Mutants of an antibody Fv directed at VNG_1115H

The target is the probable S-adenosyl-L-methionine-binding protein VNG_1115H of Halobacterium salinarum.

Target sequence: MYATPIGYADTRFETAADAPRQGVETPYAANVQVYESFRGGLVGLEPDDRVVVVWWADDADRDVLAVRDGDRGVFTTRSPARPNPVCITPCELLAVDAADGTLAIRGVDMAHGSPVLDLKPALD

Starting Fv, numbered sequentially along each chain: VH: QVQLVQSGAEVKKPGASVKVSCKAFGYTFTDVHIHWVRQAPGQGLEWVGWIRPKDGKTRYAQKFQGRVTMTRDTSISTAYMELSRLRSDDTAVYYCARPEKGRSLVGFAYWGQGTMVTVSS VL: DIQMTQSPSSVSASVGDRVTIACQASQSIFTALNWYQQRPGKAPQLLIYKASNLQSGVPSRFSGSGSGTDFTLTINSLQPEDFATYYCQQSQQLPYTFGGGTKLEIK

The predicted pose of the binder on its target:
Amino acid sequence: MYATPIGYADTRFETAADAPRQGVETPYAANVQVYESFRGGLVGLEPDDRVVVVWWADDADRDVLAVRDGDRGVFTTRSPARPNPVCITPCELLAVDAADGTLAIRGVDMAHGSPVLDLKPALD
Amino acid sequence: QVQLVQSGAEVKKPGASVKVSCKAFGYTFTDVHIHWVRQAPGQGLEWVGWIRPKDGKTRYAQKFQGRVTMTRDTSISTAYMELSRLRSDDTAVYYCARPEKGRSLVGFAYWGQGTMVTVSS
Amino acid sequence: DIQMTQSPSSVSASVGDRVTIACQASQSIFTALNWYQQRPGKAPQLLIYKASNLQSGVPSRFSGSGSGTDFTLTINSLQPEDFATYYCQQSQQLPYTFGGGTKLEIK
């Protein structure tokens, strides 16, 4: 199985350590830059839409199955330290340029340059 | 061609309300947000808010929250901005404007001609 | 809210001159900075979008640059029709905010 990134996150956080624990805790602005071949998927996105950014935590420890001294399994958490560090961050869409593939979003929690795998509408 | 045509000038007394219309031509009205921007005489530009014509959802600048109501009638491709409890410092030209479809990040490509609202006793 | 600070507030210049106008955002807006021209009695017209892109139909003597917080509009070889007021505007987030304007007057 292989997932091709559709773009990357352009955030103020140079490393994962600089990013907030959860994007909803702080309303930091950022962009998602979508690569040219995927921009057709942006048709219909509008300001004030709620989108889920699906991204990959490049620096995560992938050998983790247990947390809290073995008291809990990693799949009971949202920790990026897990076998497949696929992360999900609900964000607010502030503005869009579908032709250039740029999404202005708020509520991010990933490092600058993090690969974006997918965008989904939020189920509220 | 995309065109936004606004209603005519209004003169109002303090405490009254005004409703400005913006009729859209040359595109599918429900595809793009309509924004409202005002400009007091000799002053700069101030964003008032937007309406999403598809479902009528709105966002207002905090300064106008509670006094502005934006609506639309999709059957005649027309957006409206109503401002209540008018004061003399609401005297301004009120513009409707929209970005290119799917390009809200790139500013307002199309503007109405403006509607002068004068508030005087 | 993102404050947009525009300078100078006015410029006196002659036809043929090169003029630059500055705009500063209170926080990063990446490249989401747009420039408008407004002639007296008229609606604003979009000149430059996303810092450096020329809107269709705008003469090539207009150019824009910058990213992050600091942006400039440059007009090379001023023409008589360029004497107007210029506004910057950020479109990164709501509320959209404008600079205070720069009036360009004939010397």

All structures and binding changes described here are computed predictions, not measurements.

The first mutant, heavy-chain R52Y with R103I, is predicted to be a far worse binder than its parent, the starting Fv. In the parent, heavy-chain Arg52 in CDR-H2 forms a salt bridge with target Asp49, while Arg103 in CDR-H3 pairs with target Asp97 and Asp100 and rests against Ala99. Both charges are removed, and the mutant cannot be placed reliably on the target.

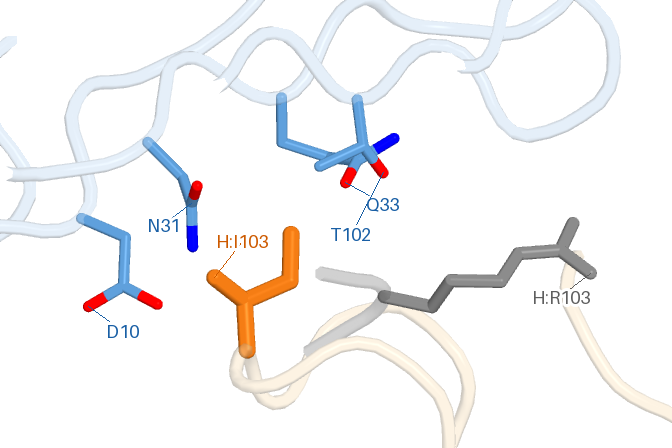
Heavy-chain R103I, with the parent overlaid on the new pose, the old side chain gray, the new one orange, and target Asp10, Asn31, Gln33 and Thr102 blue. In every panel, a dashed line is a polar contact in that particular model; the text counts only contacts that most of the models share.

Heavy-chain R103Y alone is predicted to underperform the parent by a wide margin. Its pose is also uncertain. Tyrosine offers bulk and a hydroxyl but no positive charge, which suggests that the target loop around Asp97 and Asp100 needs a basic partner here.

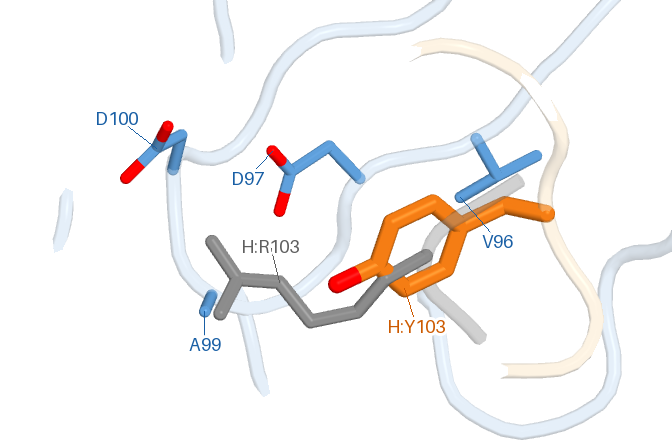
Heavy-chain R103Y with target Val96, Asp97, Ala99 and Asp100.

For heavy-chain G102Y, the computed effect on complex formation is negligible. Tyrosine keeps the glycine's backbone hydrogen bond to target Ala98 and adds packing against Val43 and Gly44. New hydrogen bonds appear elsewhere, but heavy-chain Arg103 loses target Ala99 and Asp100, so gains and losses may cancel.

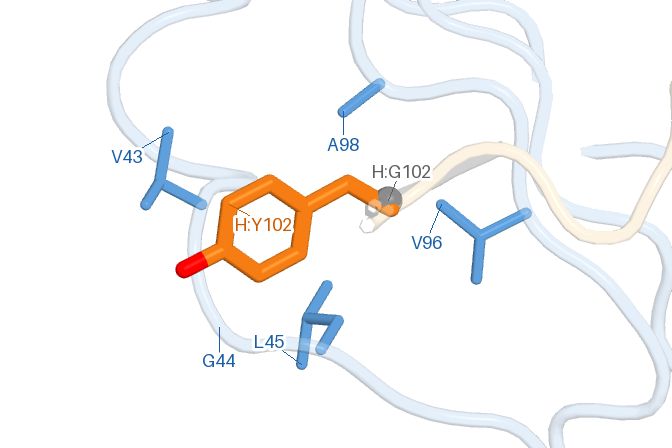
Heavy-chain G102Y with target Val43, Gly44, Leu45, Val96 and Ala98.

Should light-chain Q27E and K50H be made, recognition of the target is expected to stay about the same. In CDR-L1, Glu27 turns a marginal contact with target Arg12 into a salt bridge. In CDR-L2, His50 replaces the lysine's salt bridges to target Asp97 and Asp100 with hydrogen bonds and packing. One mutation may be offsetting the other.

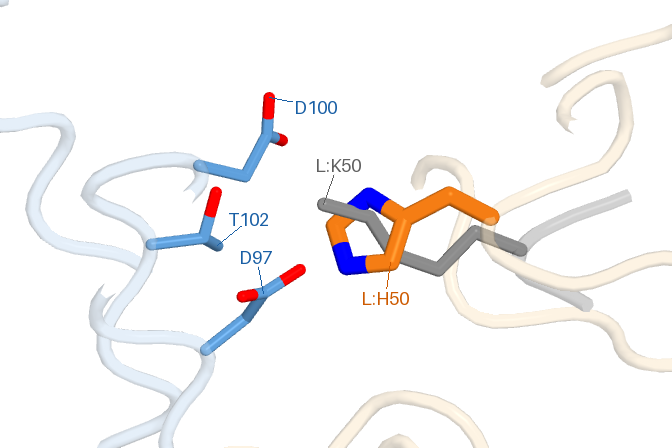
Light-chain K50H with target Asp97, Asp100 and Thr102.

Light-chain K50V is modelled as a worse binder. Valine gives up both salt bridges and finds no lasting contact. Since the mutant with histidine is tolerated, the position seems to need a polar side chain that reaches the target aspartates, though perhaps not a full charge.

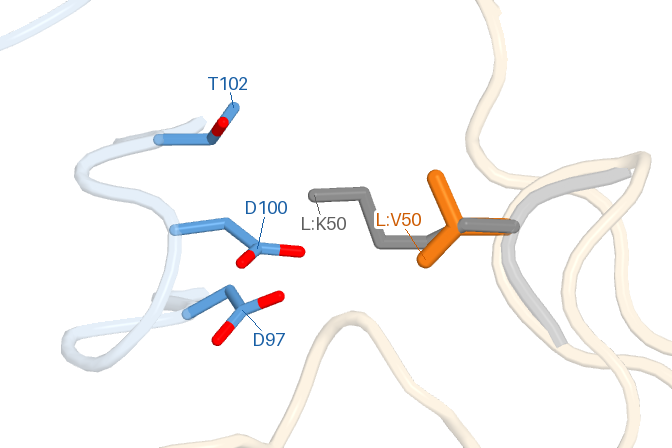
Light-chain K50V with target Asp97, Asp100 and Thr102.

Heavy-chain H33F with light-chain Q93L is predicted to match the parent. In CDR-H1, Phe33 extends the histidine's packing from target Glu46 to Pro47, and in CDR-L3, Leu93 settles against target Ala29, which glutamine only grazes. Losses elsewhere, including the salt bridge from heavy-chain Arg59 to target Asp48, may balance this added packing.

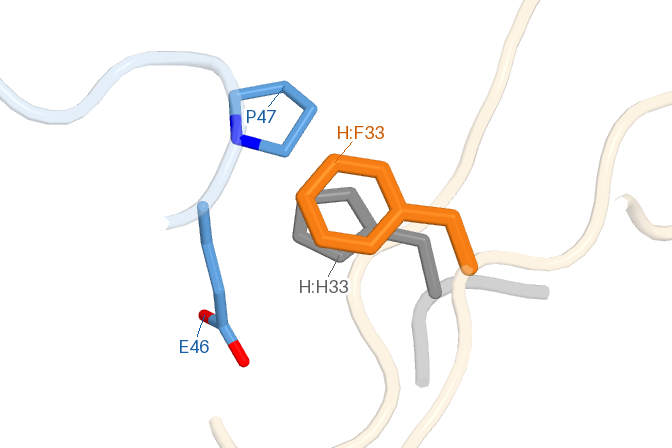
Heavy-chain H33F with target Glu46 and Pro47.

Light-chain Q92N with Q93G makes little computed difference to complex formation. The shorter amide of Asn92 preserves the hydrogen bond to target Asn31 and also meets target Ala29. Gly93 removes a side chain that hardly engages the target, so there is probably little to lose.

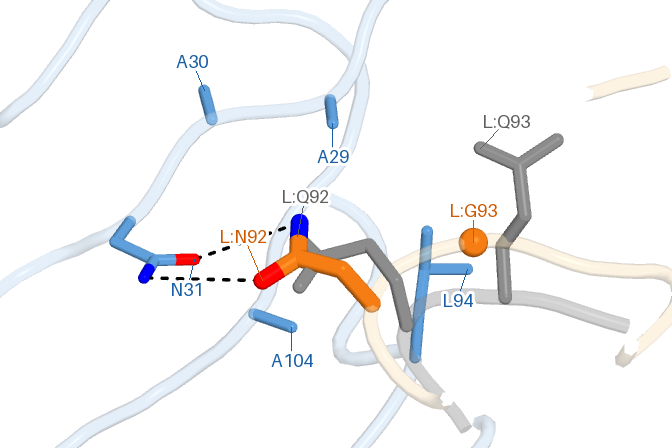
Light-chain Q92N and Q93G with target Ala29, Ala30, Asn31, Leu94 and Ala104.

With heavy-chain K101P, recognition is expected to improve slightly. Neither lysine nor proline holds a steady contact with the target, so the contacts do not explain the gain. Proline restricts the backbone and may steady the CDR-H3 segment that follows it. This mutant becomes the parent.

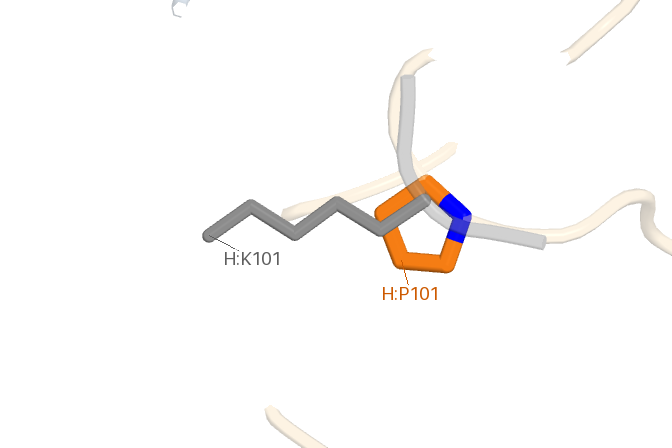
Heavy-chain K101P, with no target residue near enough to draw.

Light-chain Q92N, now made alone, is predicted to bind less well than the new parent. Where glutamine hydrogen-bonds to target Asn31, asparagine only brushes Asn31, Leu94, Ala95 and Ala104. The earlier neighbouring glycine may have helped the shorter side chain reach, although the parents also differ.

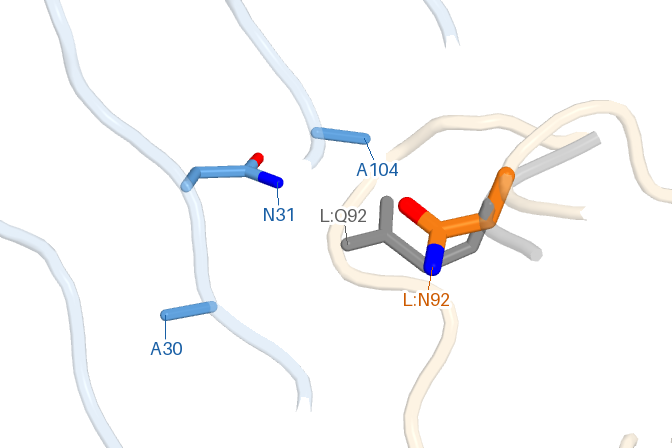
Light-chain Q92N with target Ala30, Asn31 and Ala104.

Heavy-chain H33F alone stands level with the parent in predicted binding. The nonpolar ring again covers target Pro47 as well as Glu46. The light chain gains hydrogen bonds, but heavy-chain Arg52 and Arg103 lose their salt bridges to target Asp49 and Asp100, respectively, in what appears to be an even exchange.

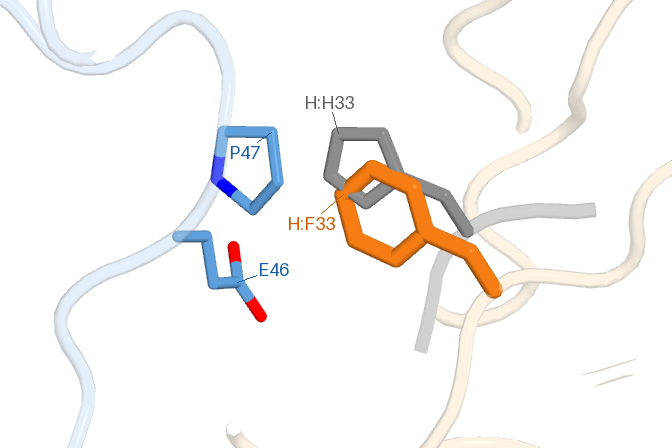
Heavy-chain H33F beside target Glu46 and Pro47.

The computed consequence of heavy-chain K57G with R103W is a large loss in complex formation. No dependable pose emerges. Heavy-chain Lys57 makes only glancing contact with target Asp48 in this parent, so the loss of Arg103 is the likelier cause, as R103Y suggests, though K57G is not tested separately.

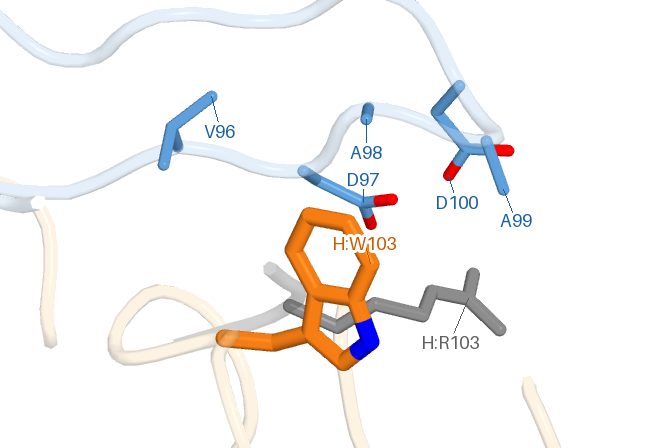
Heavy-chain R103W with target Val96, Asp97, Ala98, Ala99 and Asp100.

Should heavy-chain T30N and R103Y be made, recognition is expected to deteriorate sharply. Thr30 in CDR-H1 has no stable target contact in the parent, and the mutant's placement is unreliable. Asparagine there apparently cannot make up for the missing arginine salt bridges.

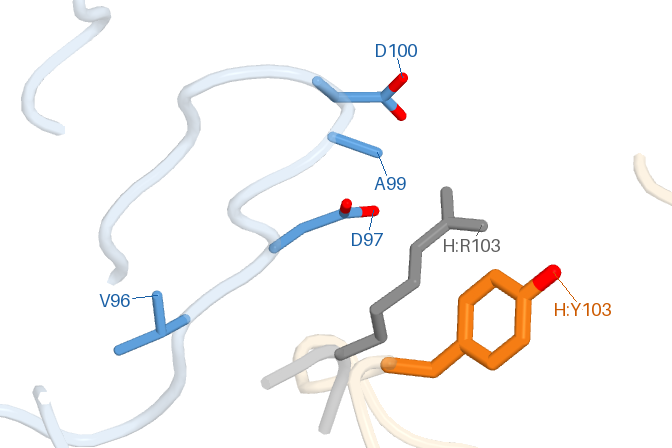
Heavy-chain R103Y near target Val96, Asp97, Ala99 and Asp100.

Light-chain F30H with Q93Y is modelled as a far worse binder. In the parent, light-chain Phe30 lies against target Asp10, Ala30 and Asn31, and light-chain Gln93 against target Leu94. A more polar ring at the first site or extra bulk at the second could be responsible, but the pose is too uncertain to tell.

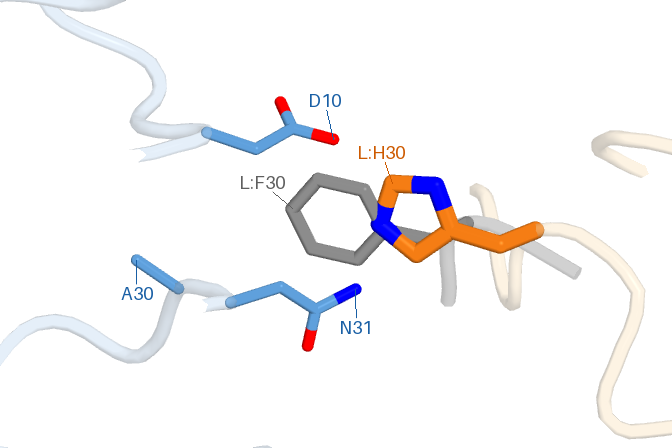
Light-chain F30H with target Asp10, Ala30 and Asn31.

Heavy-chain H33F with light-chain I29Y is predicted to outperform the parent slightly. Light-chain Ile29 has no steady contact, whereas Tyr29 lies against target Thr11 and Arg12 and hydrogen-bonds to the Thr11 backbone. Light-chain Phe30 meanwhile loses its packing, and heavy-chain Phe33 again covers target Glu46 and Pro47. Because H33F alone is neutral in this parent, the tyrosine probably supplies the gain, alone or in combination. Both mutations are carried forward.

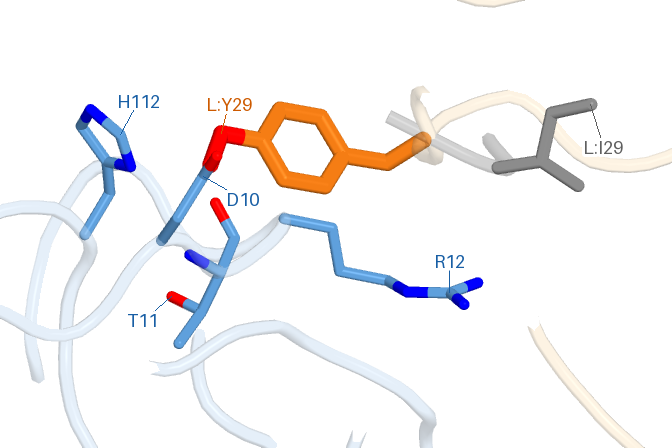
Light-chain I29Y, with the parent overlaid on the new pose, and target Asp10, Thr11, Arg12 and His112.

For heavy-chain T28D with light-chain N53R, the computed result is a loss in complex formation. Neither original residue steadily engages the target, nor does the new aspartate, but light-chain Arg53 gains a salt bridge to target Asp100. Elsewhere, heavy-chain Arg59 approaches the like-charged target Arg106, and heavy-chain Phe33 leaves target Glu46. These shifts may outweigh the new ion pair.

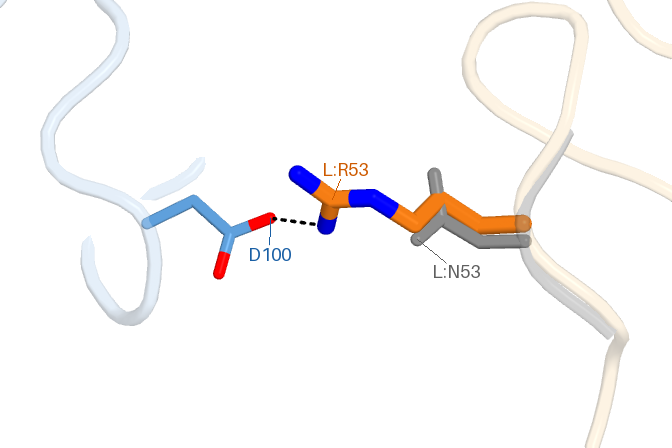
Light-chain N53R with target Asp100.

With light-chain A32G and Q93I, recognition is expected to improve. Light-chain position 32 has no lasting contact before or after, and Ile93, like glutamine, only skims target Ala29 and Leu94, now also Arg106. Heavy-chain Ser104 gains packing against target Pro47, while light-chain Gln92 loses its hydrogen bond to target Asn31. These contacts do not clearly explain the gain, and neither mutation can be credited alone. Both are kept.

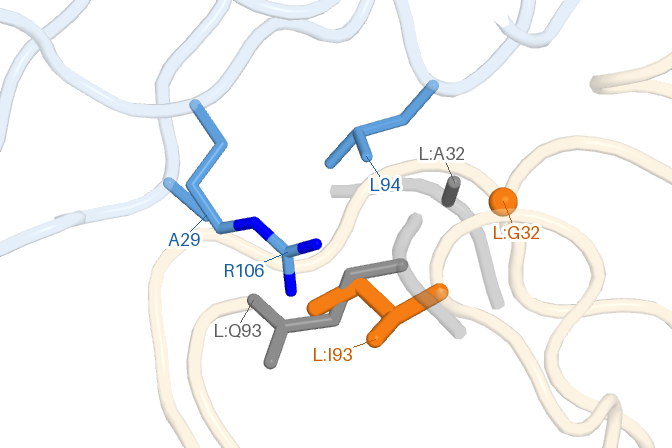
Light-chain Q93I and A32G with target Ala29, Leu94 and Arg106.

The best design thus carries heavy-chain H33F and K101P and light-chain I29Y, A32G and Q93I. It is predicted to bind far better than the starting Fv, with moderate confidence in the modelled interface.

Final Fv: VH: QVQLVQSGAEVKKPGASVKVSCKAFGYTFTDVFIHWVRQAPGQGLEWVGWIRPKDGKTRYAQKFQGRVTMTRDTSISTAYMELSRLRSDDTAVYYCARPEPGRSLVGFAYWGQGTMVTVSS VL: DIQMTQSPSSVSASVGDRVTIACQASQSYFTGLNWYQQRPGKAPQLLIYKASNLQSGVPSRFSGSGSGTDFTLTINSLQPEDFATYYCQQSQILPYTFGGGTKLEIK

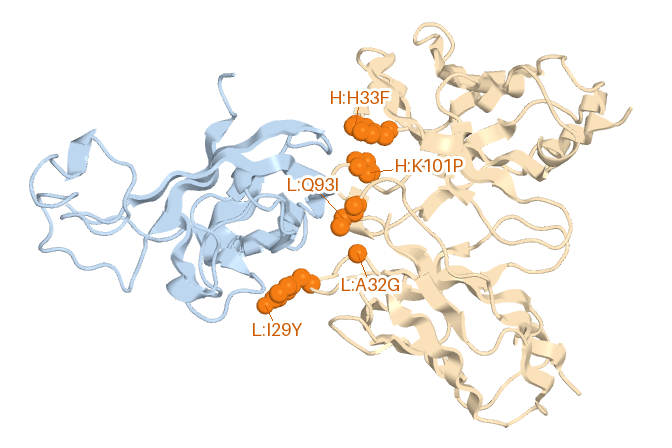
The final complex, with the target pale blue, the Fv pale orange and the side chains that differ from the start as orange spheres.

The predictions favor a binder centred on target residues Ala95 to Asp100. Heavy-chain Gly102, Ser104 and Leu105 form backbone hydrogen bonds with this stretch, and heavy-chain Leu105 and Val106 add nonpolar packing. Its aspartates are best met by arginine at heavy-chain 103 and by lysine, or possibly another hydrogen-bond donor, at light-chain 50. A second acidic patch, target Glu46 to Asp48, is matched by basic heavy-chain Arg52, Lys57 and Arg59 and aromatic Phe33 and Trp50, although their individual importance is less clear.

Around this core, the predictions favor proline at heavy-chain 101, tyrosine at light-chain 29 facing target Thr11 and Arg12, and light-chain Gly32 together with Ile93. They disfavor aromatic or aliphatic replacements for heavy-chain Arg103, a short nonpolar residue at light-chain 50, and shortening light-chain Gln92 on its own. They also weigh against pairing light-chain F30H with Q93Y, or heavy-chain T28D with light-chain N53R, despite the salt bridge that the latter pair adds.